# Reading an antibody interface with a TIGR04076 family protein

The starting design is an antibody Fv modelled against the strands and adjoining loops of a TIGR04076 family protein from Eubacteriales.

Target: MKNVKIIVLRKGFYPDLIREHLTEPPEECVCDFFREGDQFLYTGGAEMPAGFCPWAWIDLYRSVSALSCGASYTPWQRREGVNVVCCTDGLRPVTFLLEAQ

Starting design: VH: EVQLQESGPSLVKPSQTLSLTCSVTGDDVAYGFWSWIRKFPGNKLEYMGYITVSGSAEYHPSLKSRISITRDTSKNQYYLQLNSVTTEDTATYYCASYTEYVWGAGTTVTVSS VL: DIVLTQSPATLSVTPGDSVSLSCRASQSVGANLHWYQQKSHESPRLLIKYASIRASGIPSRFSGSGSGTDFTLSINSVETEDFGMYFCQQDINRPQTFGGGTKLEIK

Structure prediction before any mutation:
């Protein structure tokens, strides 16, 4: 089993969808829990890394577990042991880089 | 095997702008996170800030009003600009890969008249 | 800001001794604690990442332990090439911070 690094790559925002679907669109357009460059390490046991978001953990765990067990996405991904995933917030998604160590 | 090398002036006068370049080999600046860190006389290290994959930057709060970190992906370089320097900015400046914890060789900058 | 306090400030040893260096955080950093070595006229070199994971190419005599607020770097059978400065770093919270360092010197 490999450790998996989790890095916040990018915070997204869909202003057209937010304007259409939210009664009071927020002035801050992106997720306020994560900051780009936040780093976390998964060390096994299905245990969420300290300081991670439980909601995003639900979304990421399957991909984290797959990489920890040696999943490969090359040649679709450029690098071995990498996957790029996001949380399920369709209006303000956070995109993560997952990297097996 | 990422390698980083700082370049720029070794002497800057007070009130001027300090400008440093980090040249990166073995990795692509466009797809990484990249830091500037400095070491003061007396071995105190200060994390100055970093630039993200999206091109935005995060800065130490005490430097936020006078620091800028930028990049040029076509040259595979990123830059530090520190405005209005004083003698307290005399330090060895390092560039570093944020996610891999690899440091450049460092460049010593003295701020004096 | 998270303050990292390293102790002792200086550790004088003979090659072959085994030593432990301490890094204590003013609040929990989880496992986001990294150790560097810096020899005279060189840049810092990563030894241990995430408290206990040896960086690539680092000899097995180096090991790290701890979590939360109390961390230890251990060097089993110090070699002459190991003398220099040792720093810890946290990157869980902004601003990222470093400890004040421990100097490992020959007795």
């Amino acid at each position: 089993m490999k450790n998996v690094k989790i890095i916040v790559l990018r915070k997204g925002f869909y202003p057209d969808l937010i304007r259409e679907h939210l009664t009071e669109p927020p002035e801050e357009c992106v997720c306020d829990f994560f900051r780009e460059g936040d780093q976390f390490l998964y060390t096994g046991g299905a245990e969420m890394p300290a300081g991670f978001c439980p909601w995003a953990w639900i979304d990421l765990y399957r991909s984290v577990s797959a990489l920890s067990c040696g999943a490969s996405y090359t040649p679709w991904q450029r690098r071995e042991g990498v996957n790029v995933v996001c949380c399920t917030d369709g209006l303000r998604p956070v995109t993560f880089l997952l990297e097996a160590q | 095997e990422v390698q980083l090398q700082e370049s720029g002036p070794s002497l800057v006068k007070p009130s001027q702008t300090l400008s440093l370049t980090c040249s990166v080999t073995g990795d692509d600046v466009a797809y990484g996170f990249w830091s500037w860190i400095r070491k003061f006389p007396g071995n105190k290290l200060e994390y100055m800030g970093y630039i993200t994959v999206s091109g935005s930057a995060e800065y130490h709060p005490s430097l936020k009003s006078r620091i800028s970190i930028t990049r040029d992906t076509s040259k595979n370089q990123y830059y530090l600009q520190l405005n209005s320097v004083t003698t307290e900015d005399t330090a060895t400046y390092y560039c570093a890969s944020y996610t891999e914890y690899v440091w450049g060789a460092g460049t010593t900058v003295t701020v004096s008249s | 800001d998270i303050v990292l306090t390293q102790s002792p400030a200086t550790l004088s040893v003979t090659p072959g001794d085994s030593v432990s260096l301490s890094c204590r955080a003013s609040q929990s950093v989880g496992a986001n604690l990294h150790w560097y070595q810096q020899k005279s006229h060189e840049s810092p070199r990563l030894l241990i990442k995430y408290a206990s994971i040896r960086a690539s190419g680092i000899p097995s005599r180096f090991s790290g332990s701890g979590s939360g607020t109390d961390f230890t770097l251990s060097i089993n059978s110090v070699e002459t090439e190991d003398f220099g400065m040792y720093f810890c770093q946290q990157d869980i919270n902004r601003p990222q911070t470093f400890g004040g360092g421990t100097k490992l010197e020959i007795k």

All structures and outcomes here come from computational prediction, and none is measured. Binder residues carry H: or L: for the heavy or light chain, and target residues have no prefix. Numbering runs sequentially along each chain.

The Fv sits over the target stretch from R35 to L41. CDR-H2 gathers around E36, with H:T52, H:S54 and H:S56 hydrogen bonding to it and H:Y50 to its backbone. H:E58 forms a salt bridge with R35, as L:R94 does with D38. H:F33 covers I7, L9 and G37, polar groups from both chains converge on Q39, and L:Y50 rests against K5 and L41.

Each mutant is built on, and compared with, the incumbent, meaning the best design so far.

## 1. H:Y31E/H:E58W

With H:Y31E/H:E58W, predicted affinity is far lower. H:Y31 has no consistent partner in the incumbent, whereas H:E58 pairs with R35. Tryptophan replaces that complementary charge with a bulky ring, a plausible cost. However, the model cannot place the mutant reliably, and the new charge in CDR-H1 could also contribute.

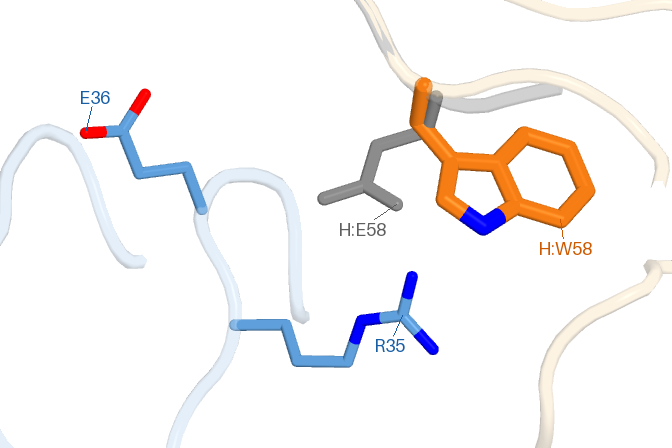
H:E58W near R35 and E36, overlaid on the incumbent's pose, with the old side chain gray, the new one orange and target residues blue. Here and below, any dashes link polar atoms that lie close in one sampled model; the text follows the consensus of the predictions, so the two can differ.

## 2. H:T52I/L:G30A

The H:T52I/L:G30A mutant is much less likely to bind, by the model. Beforehand, H:T52 lies against E36 and hydrogen bonds to it, while L:G30 only grazes A50. No dependable pose emerges afterwards. A larger, greasy isoleucine may crowd the carboxylate, or CDR-L1 may need glycine's backbone freedom.

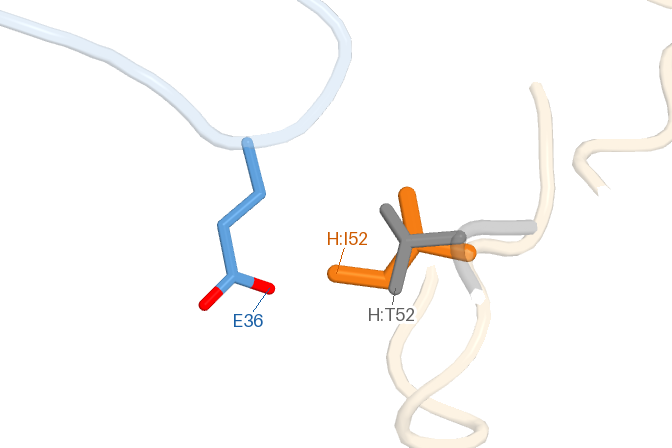
H:T52I beside target residue E36.

## 3. H:F33I/H:Y98D

Swapping in H:F33I/H:Y98D weakens the modelled interaction. Isoleucine touches G37 and Q39 but misses I7 and L9, which the phenyl ring covers. In CDR-H3, H:D98 makes a backbone hydrogen bond to Q39, replacing tyrosine's packing on G37 and Q39 and its bond to the G37 backbone. H:T99 also leaves I7 and L:K49 releases Q101, although L:I92 gains F40. Uncovering the hydrophobic patch is a likely cost, but the swaps cannot be separated.

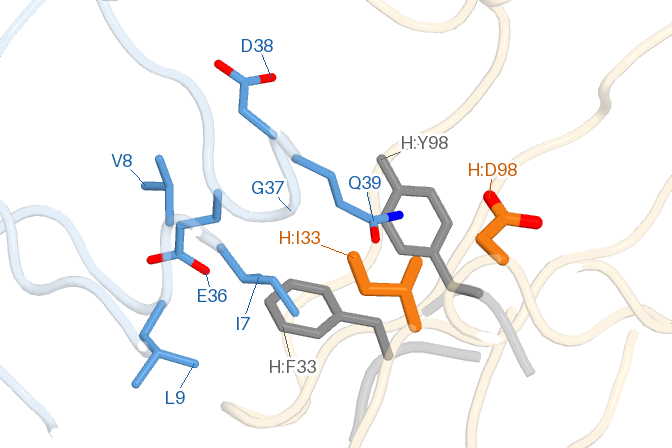
H:F33I/H:Y98D with target residues I7 to L9 and E36 to Q39.

## 4. H:Y31W/H:S54D

H:Y31W/H:S54D ranks lower than the incumbent. The tryptophan only brushes R78, from a position that had no steady partner. Meanwhile, the hydrogen bond from H:S54 to E36 gives way to a carboxylate close to another carboxylate. Charge repulsion seems the simplest explanation.

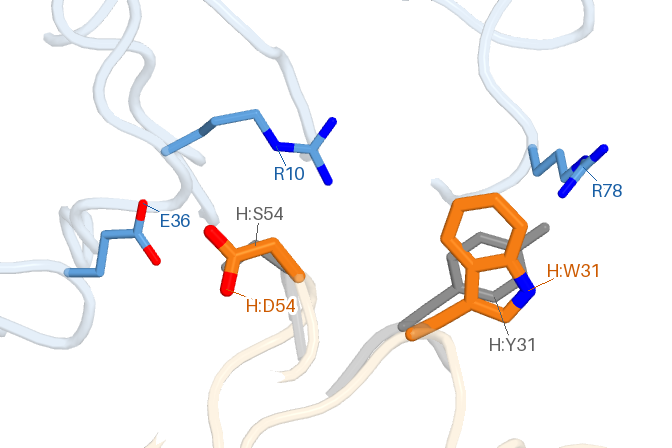
H:Y31W/H:S54D with target residues R10, E36 and R78.

## 5. H:Y98T/L:A31L

Predicted affinity is higher with H:Y98T/L:A31L, and both swaps carry forward. H:T98 gives up tyrosine's contacts with G37 and bonds to Q39 through its backbone. L:L31 lightly touches L41 and T43, where alanine had no consistent contact. Around them, H:F33 adds packing on E36, H:T99 settles against Q39, and L:Y50 hydrogen bonds to Q39. The benefit may come from this broader reseating, so neither swap can claim it alone.

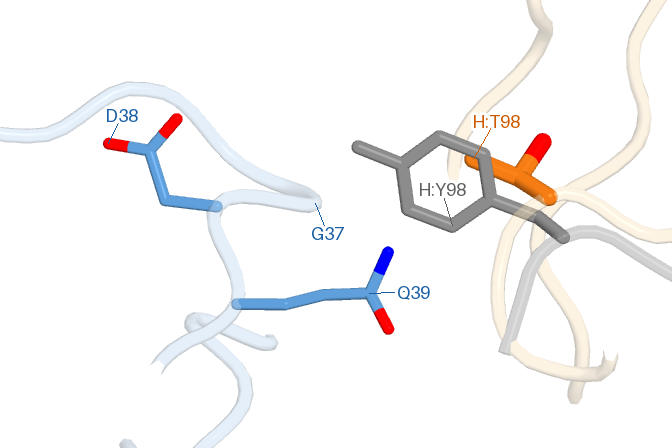
H:Y98T beside target residues G37, D38 and Q39.

## 6. H:V53F/L:N32S

The modelled interaction gets much weaker with H:V53F/L:N32S. Valine only skims L9, and the larger ring does little more with L9 and R10. Serine, shorter than asparagine, loses the hydrogen bond from L:N32 to the Q39 backbone. L:Y50 and L:D91 also release Q39, and L:I92 loses its packing on F40. This suggests that L:N32 helps position the light chain, though the phenylalanine may share the blame.

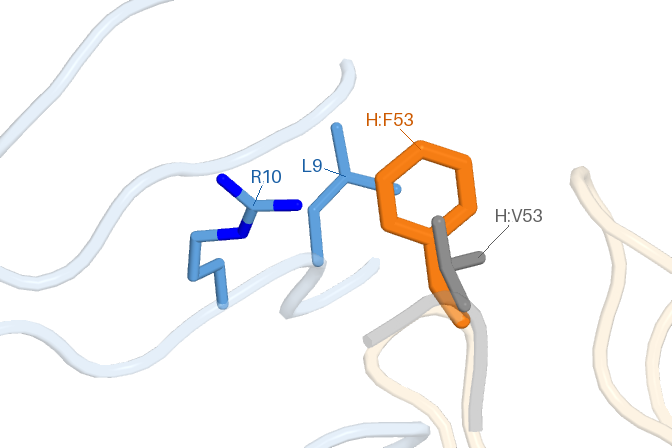
H:V53F near target residues L9 and R10.

## 7. H:Y50R

On its own, H:Y50R ranks far lower. The tyrosine lies against E36 and hydrogen bonds to its backbone, whereas the arginine mutant has no trustworthy placement. Arginine might look attractive beside a glutamate, but R35 is next door, and a flexible cation probably cannot reproduce the fit of a rigid ring bearing a hydroxyl.

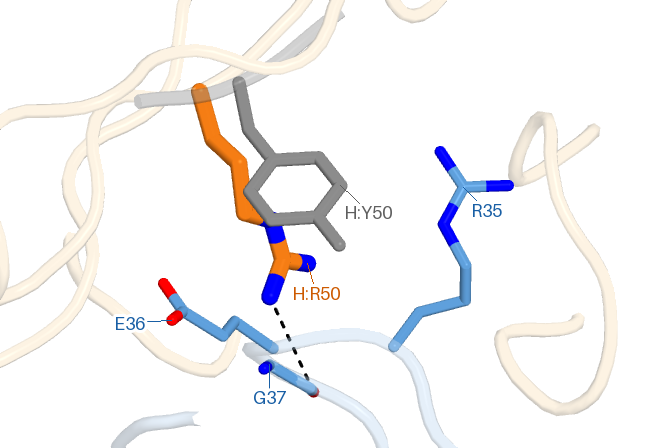
H:Y50R with target residues R35, E36 and G37.

## 8. H:V53I/L:L31K

By the model, H:V53I/L:L31K is less likely to bind. Isoleucine grazes L9 much as valine does. Lysine keeps a faint contact with T43 but loses leucine's touch on L41. Elsewhere, L:D91 releases Q39, and L:R94 no longer has its charge close to R35. A nonpolar residue may suit the edge of L41 better, but these small changes do not clearly explain the drop.

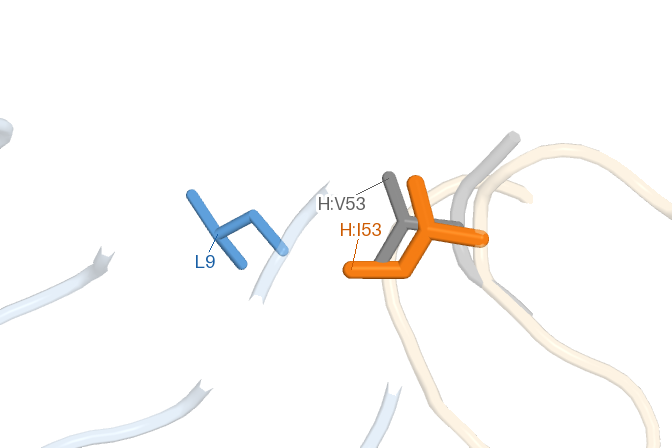
H:V53I next to target residue L9.

## 9. H:Y101S/L:R94D

Predicted affinity falls sharply with H:Y101S/L:R94D. In the incumbent, H:Y101 hydrogen bonds to Q39, while L:R94 pairs with D38 and lies against R35 despite their like charges. The mutant's pose is too uncertain to read. Presumably aspartate turns the attraction to D38 into repulsion and serine falls short of Q39, and either could be costly.

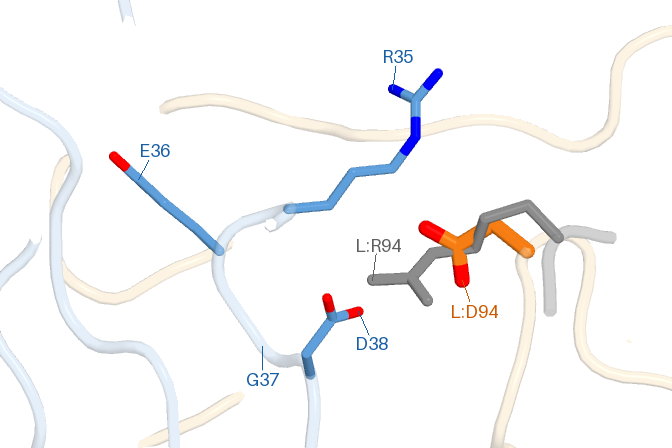
L:R94D overlaid on the incumbent's pose, with target residues R35 to D38.

## 10. L:Y50F

L:Y50F strengthens the modelled interaction and joins the incumbent. Removing the hydroxyl sacrifices a hydrogen bond to Q39, but the ring now lies against K5 and F40 as well as L41. L:I53 gains packing on L41 and H:E58 on R35, while L:D91 loses its bond to Q39. Broader nonpolar contact apparently outweighs the lost bonds, which fits a surface made of phenylalanine, leucine and lysine's aliphatic stem.

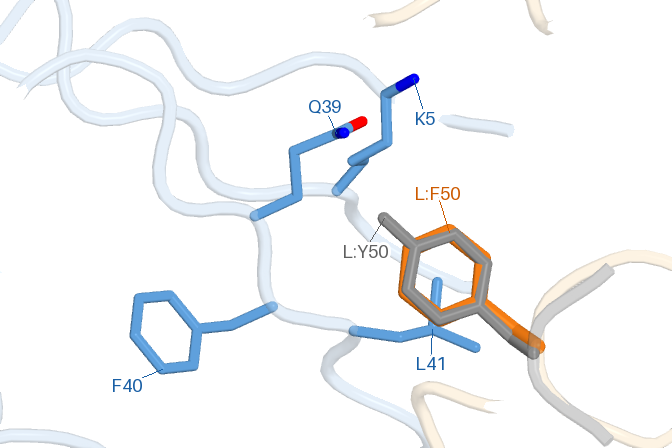
L:Y50F among target residues K5, Q39, F40 and L41.

## 11. L:I92L

L:I92L leaves predicted affinity essentially unchanged and is not kept. Isoleucine skims F40 and A50, while leucine sits more fully against F40. Moving the branch point improves local contact without an evident overall benefit.

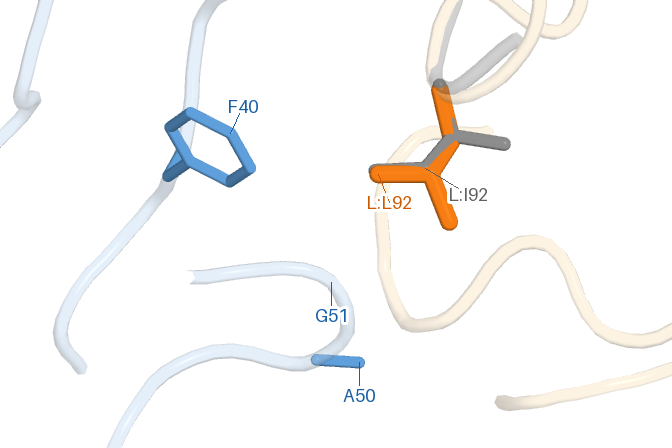
L:I92L near target residues F40, A50 and G51.

## 12. H:F33L/H:T99I

The H:F33L/H:T99I mutant ranks lower. Leucine retains G37 but loses the ring's contacts with I7, L9 and E36. H:I99 keeps the backbone bond to K5 and the packing on I7, yet leaves Q39. The H:T98 bond to Q39 and the H:E58 packing on R35 also disappear. As in mutant 3, a smaller replacement for H:F33 uncovers the hydrophobic patch, which probably contributes.

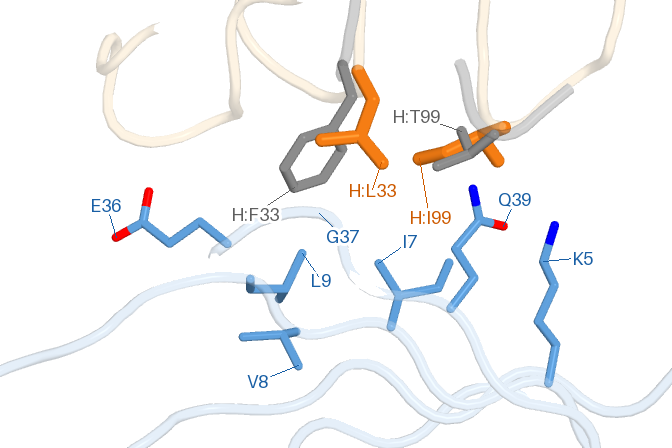
H:F33L/H:T99I with target residues including K5, I7, L9, G37 and Q39.

## 13. H:F33L/L:L31P

Combining H:F33L/L:L31P makes the modelled interaction far weaker. H:L33 again holds only G37, and proline trades a faint contact with T43 for one with A50. H:Y50 gains G37 and H:S56 bonds to E36, but H:E58 loses packing on R35 and H:T99 on Q39. The steeper fall than in mutant 12 may reflect proline constraining CDR-L1 beside L:N32, although H:F33L is not tested alone.

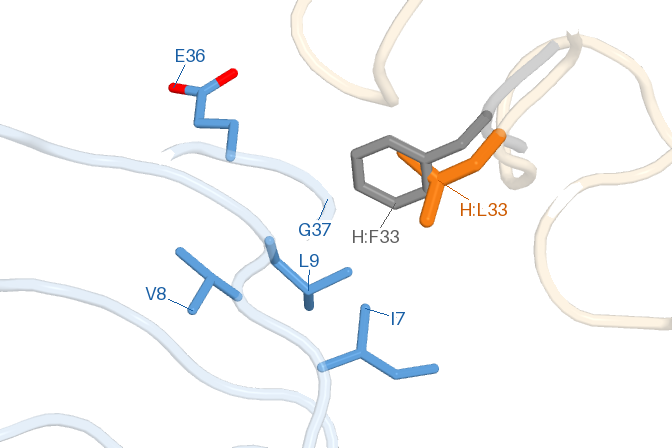
H:F33L with target residues I7 to L9, E36 and G37.

## 14. L:I53A

L:I53A ranks about level with the incumbent, which stays. Alanine gives up isoleucine's packing on L41 and finds no other partner. That contact seems dispensable, perhaps because L:F50 already covers L41.

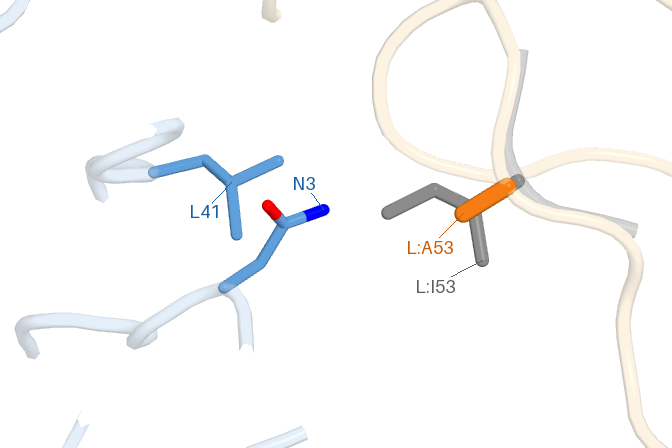
L:I53A near target residues N3 and L41.

## 15. H:T52A

With H:T52A, the design is about as likely to bind, by the model, and threonine is retained. Alanine loses the hydrogen bond to E36 and scarcely contacts it. However, H:S56 now bonds to E36 and L:R94 to its backbone, which may compensate. The collapse of mutant 2 therefore more probably reflects isoleucine's bulk or L:G30A than the missing hydroxyl.

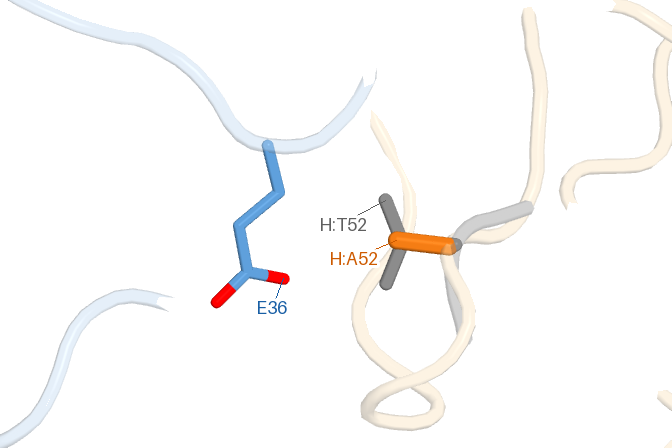
H:T52A beside target residue E36.

## The resulting design and what the target wants

The best design carries H:Y98T/L:A31L/L:Y50F. It ranks higher than the start, and its interface is predicted with moderate confidence.

Final design: VH: EVQLQESGPSLVKPSQTLSLTCSVTGDDVAYGFWSWIRKFPGNKLEYMGYITVSGSAEYHPSLKSRISITRDTSKNQYYLQLNSVTTEDTATYYCASTTEYVWGAGTTVTVSS VL: DIVLTQSPATLSVTPGDSVSLSCRASQSVGLNLHWYQQKSHESPRLLIKFASIRASGIPSRFSGSGSGTDFTLSINSVETEDFGMYFCQQDINRPQTFGGGTKLEIK

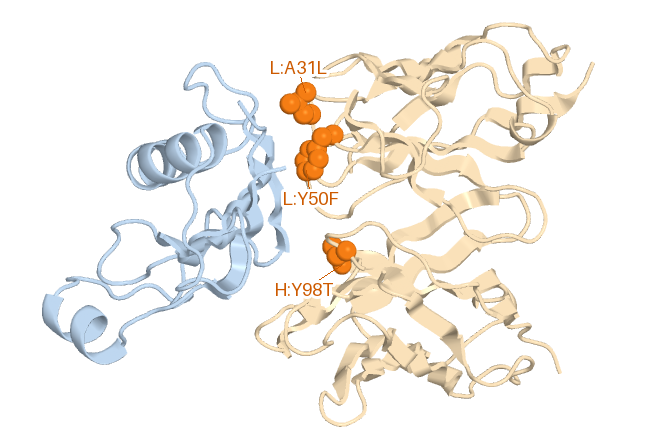
The final complex, with the target pale blue, the binder pale orange and the side chains of H:Y98T/L:A31L/L:Y50F as orange spheres.

The predictions favor aromatic rings around a polar center. H:F33 spans I7 and L9, H:Y50 bonds to the E36 backbone, and L:F50 covers K5, F40 and L41 better without a hydroxyl. Single swaps support the choices of H:Y50 and L:F50, while most other preferences are inferred from paired swaps.

Around Q39, the model favors hydrogen bonding side chains with enough reach, L:N32 and H:Y101, alongside the compact H:T98 and H:T99. At the rim, it favors the nonpolar L:L31 in combination with H:T98. Along the charged stretch, it prefers an acid at H:58 facing R35, a base at L:94 facing D38, and a small neutral donor at H:54 beside E36.

H:52 and L:53 each tolerate alanine, and L:92 tolerates leucine. The predictions argue against arginine at H:50, smaller aliphatic residues at H:33, added negative charge near E36, broken salt bridges, and probably extra bulk at H:52 or proline at L:31.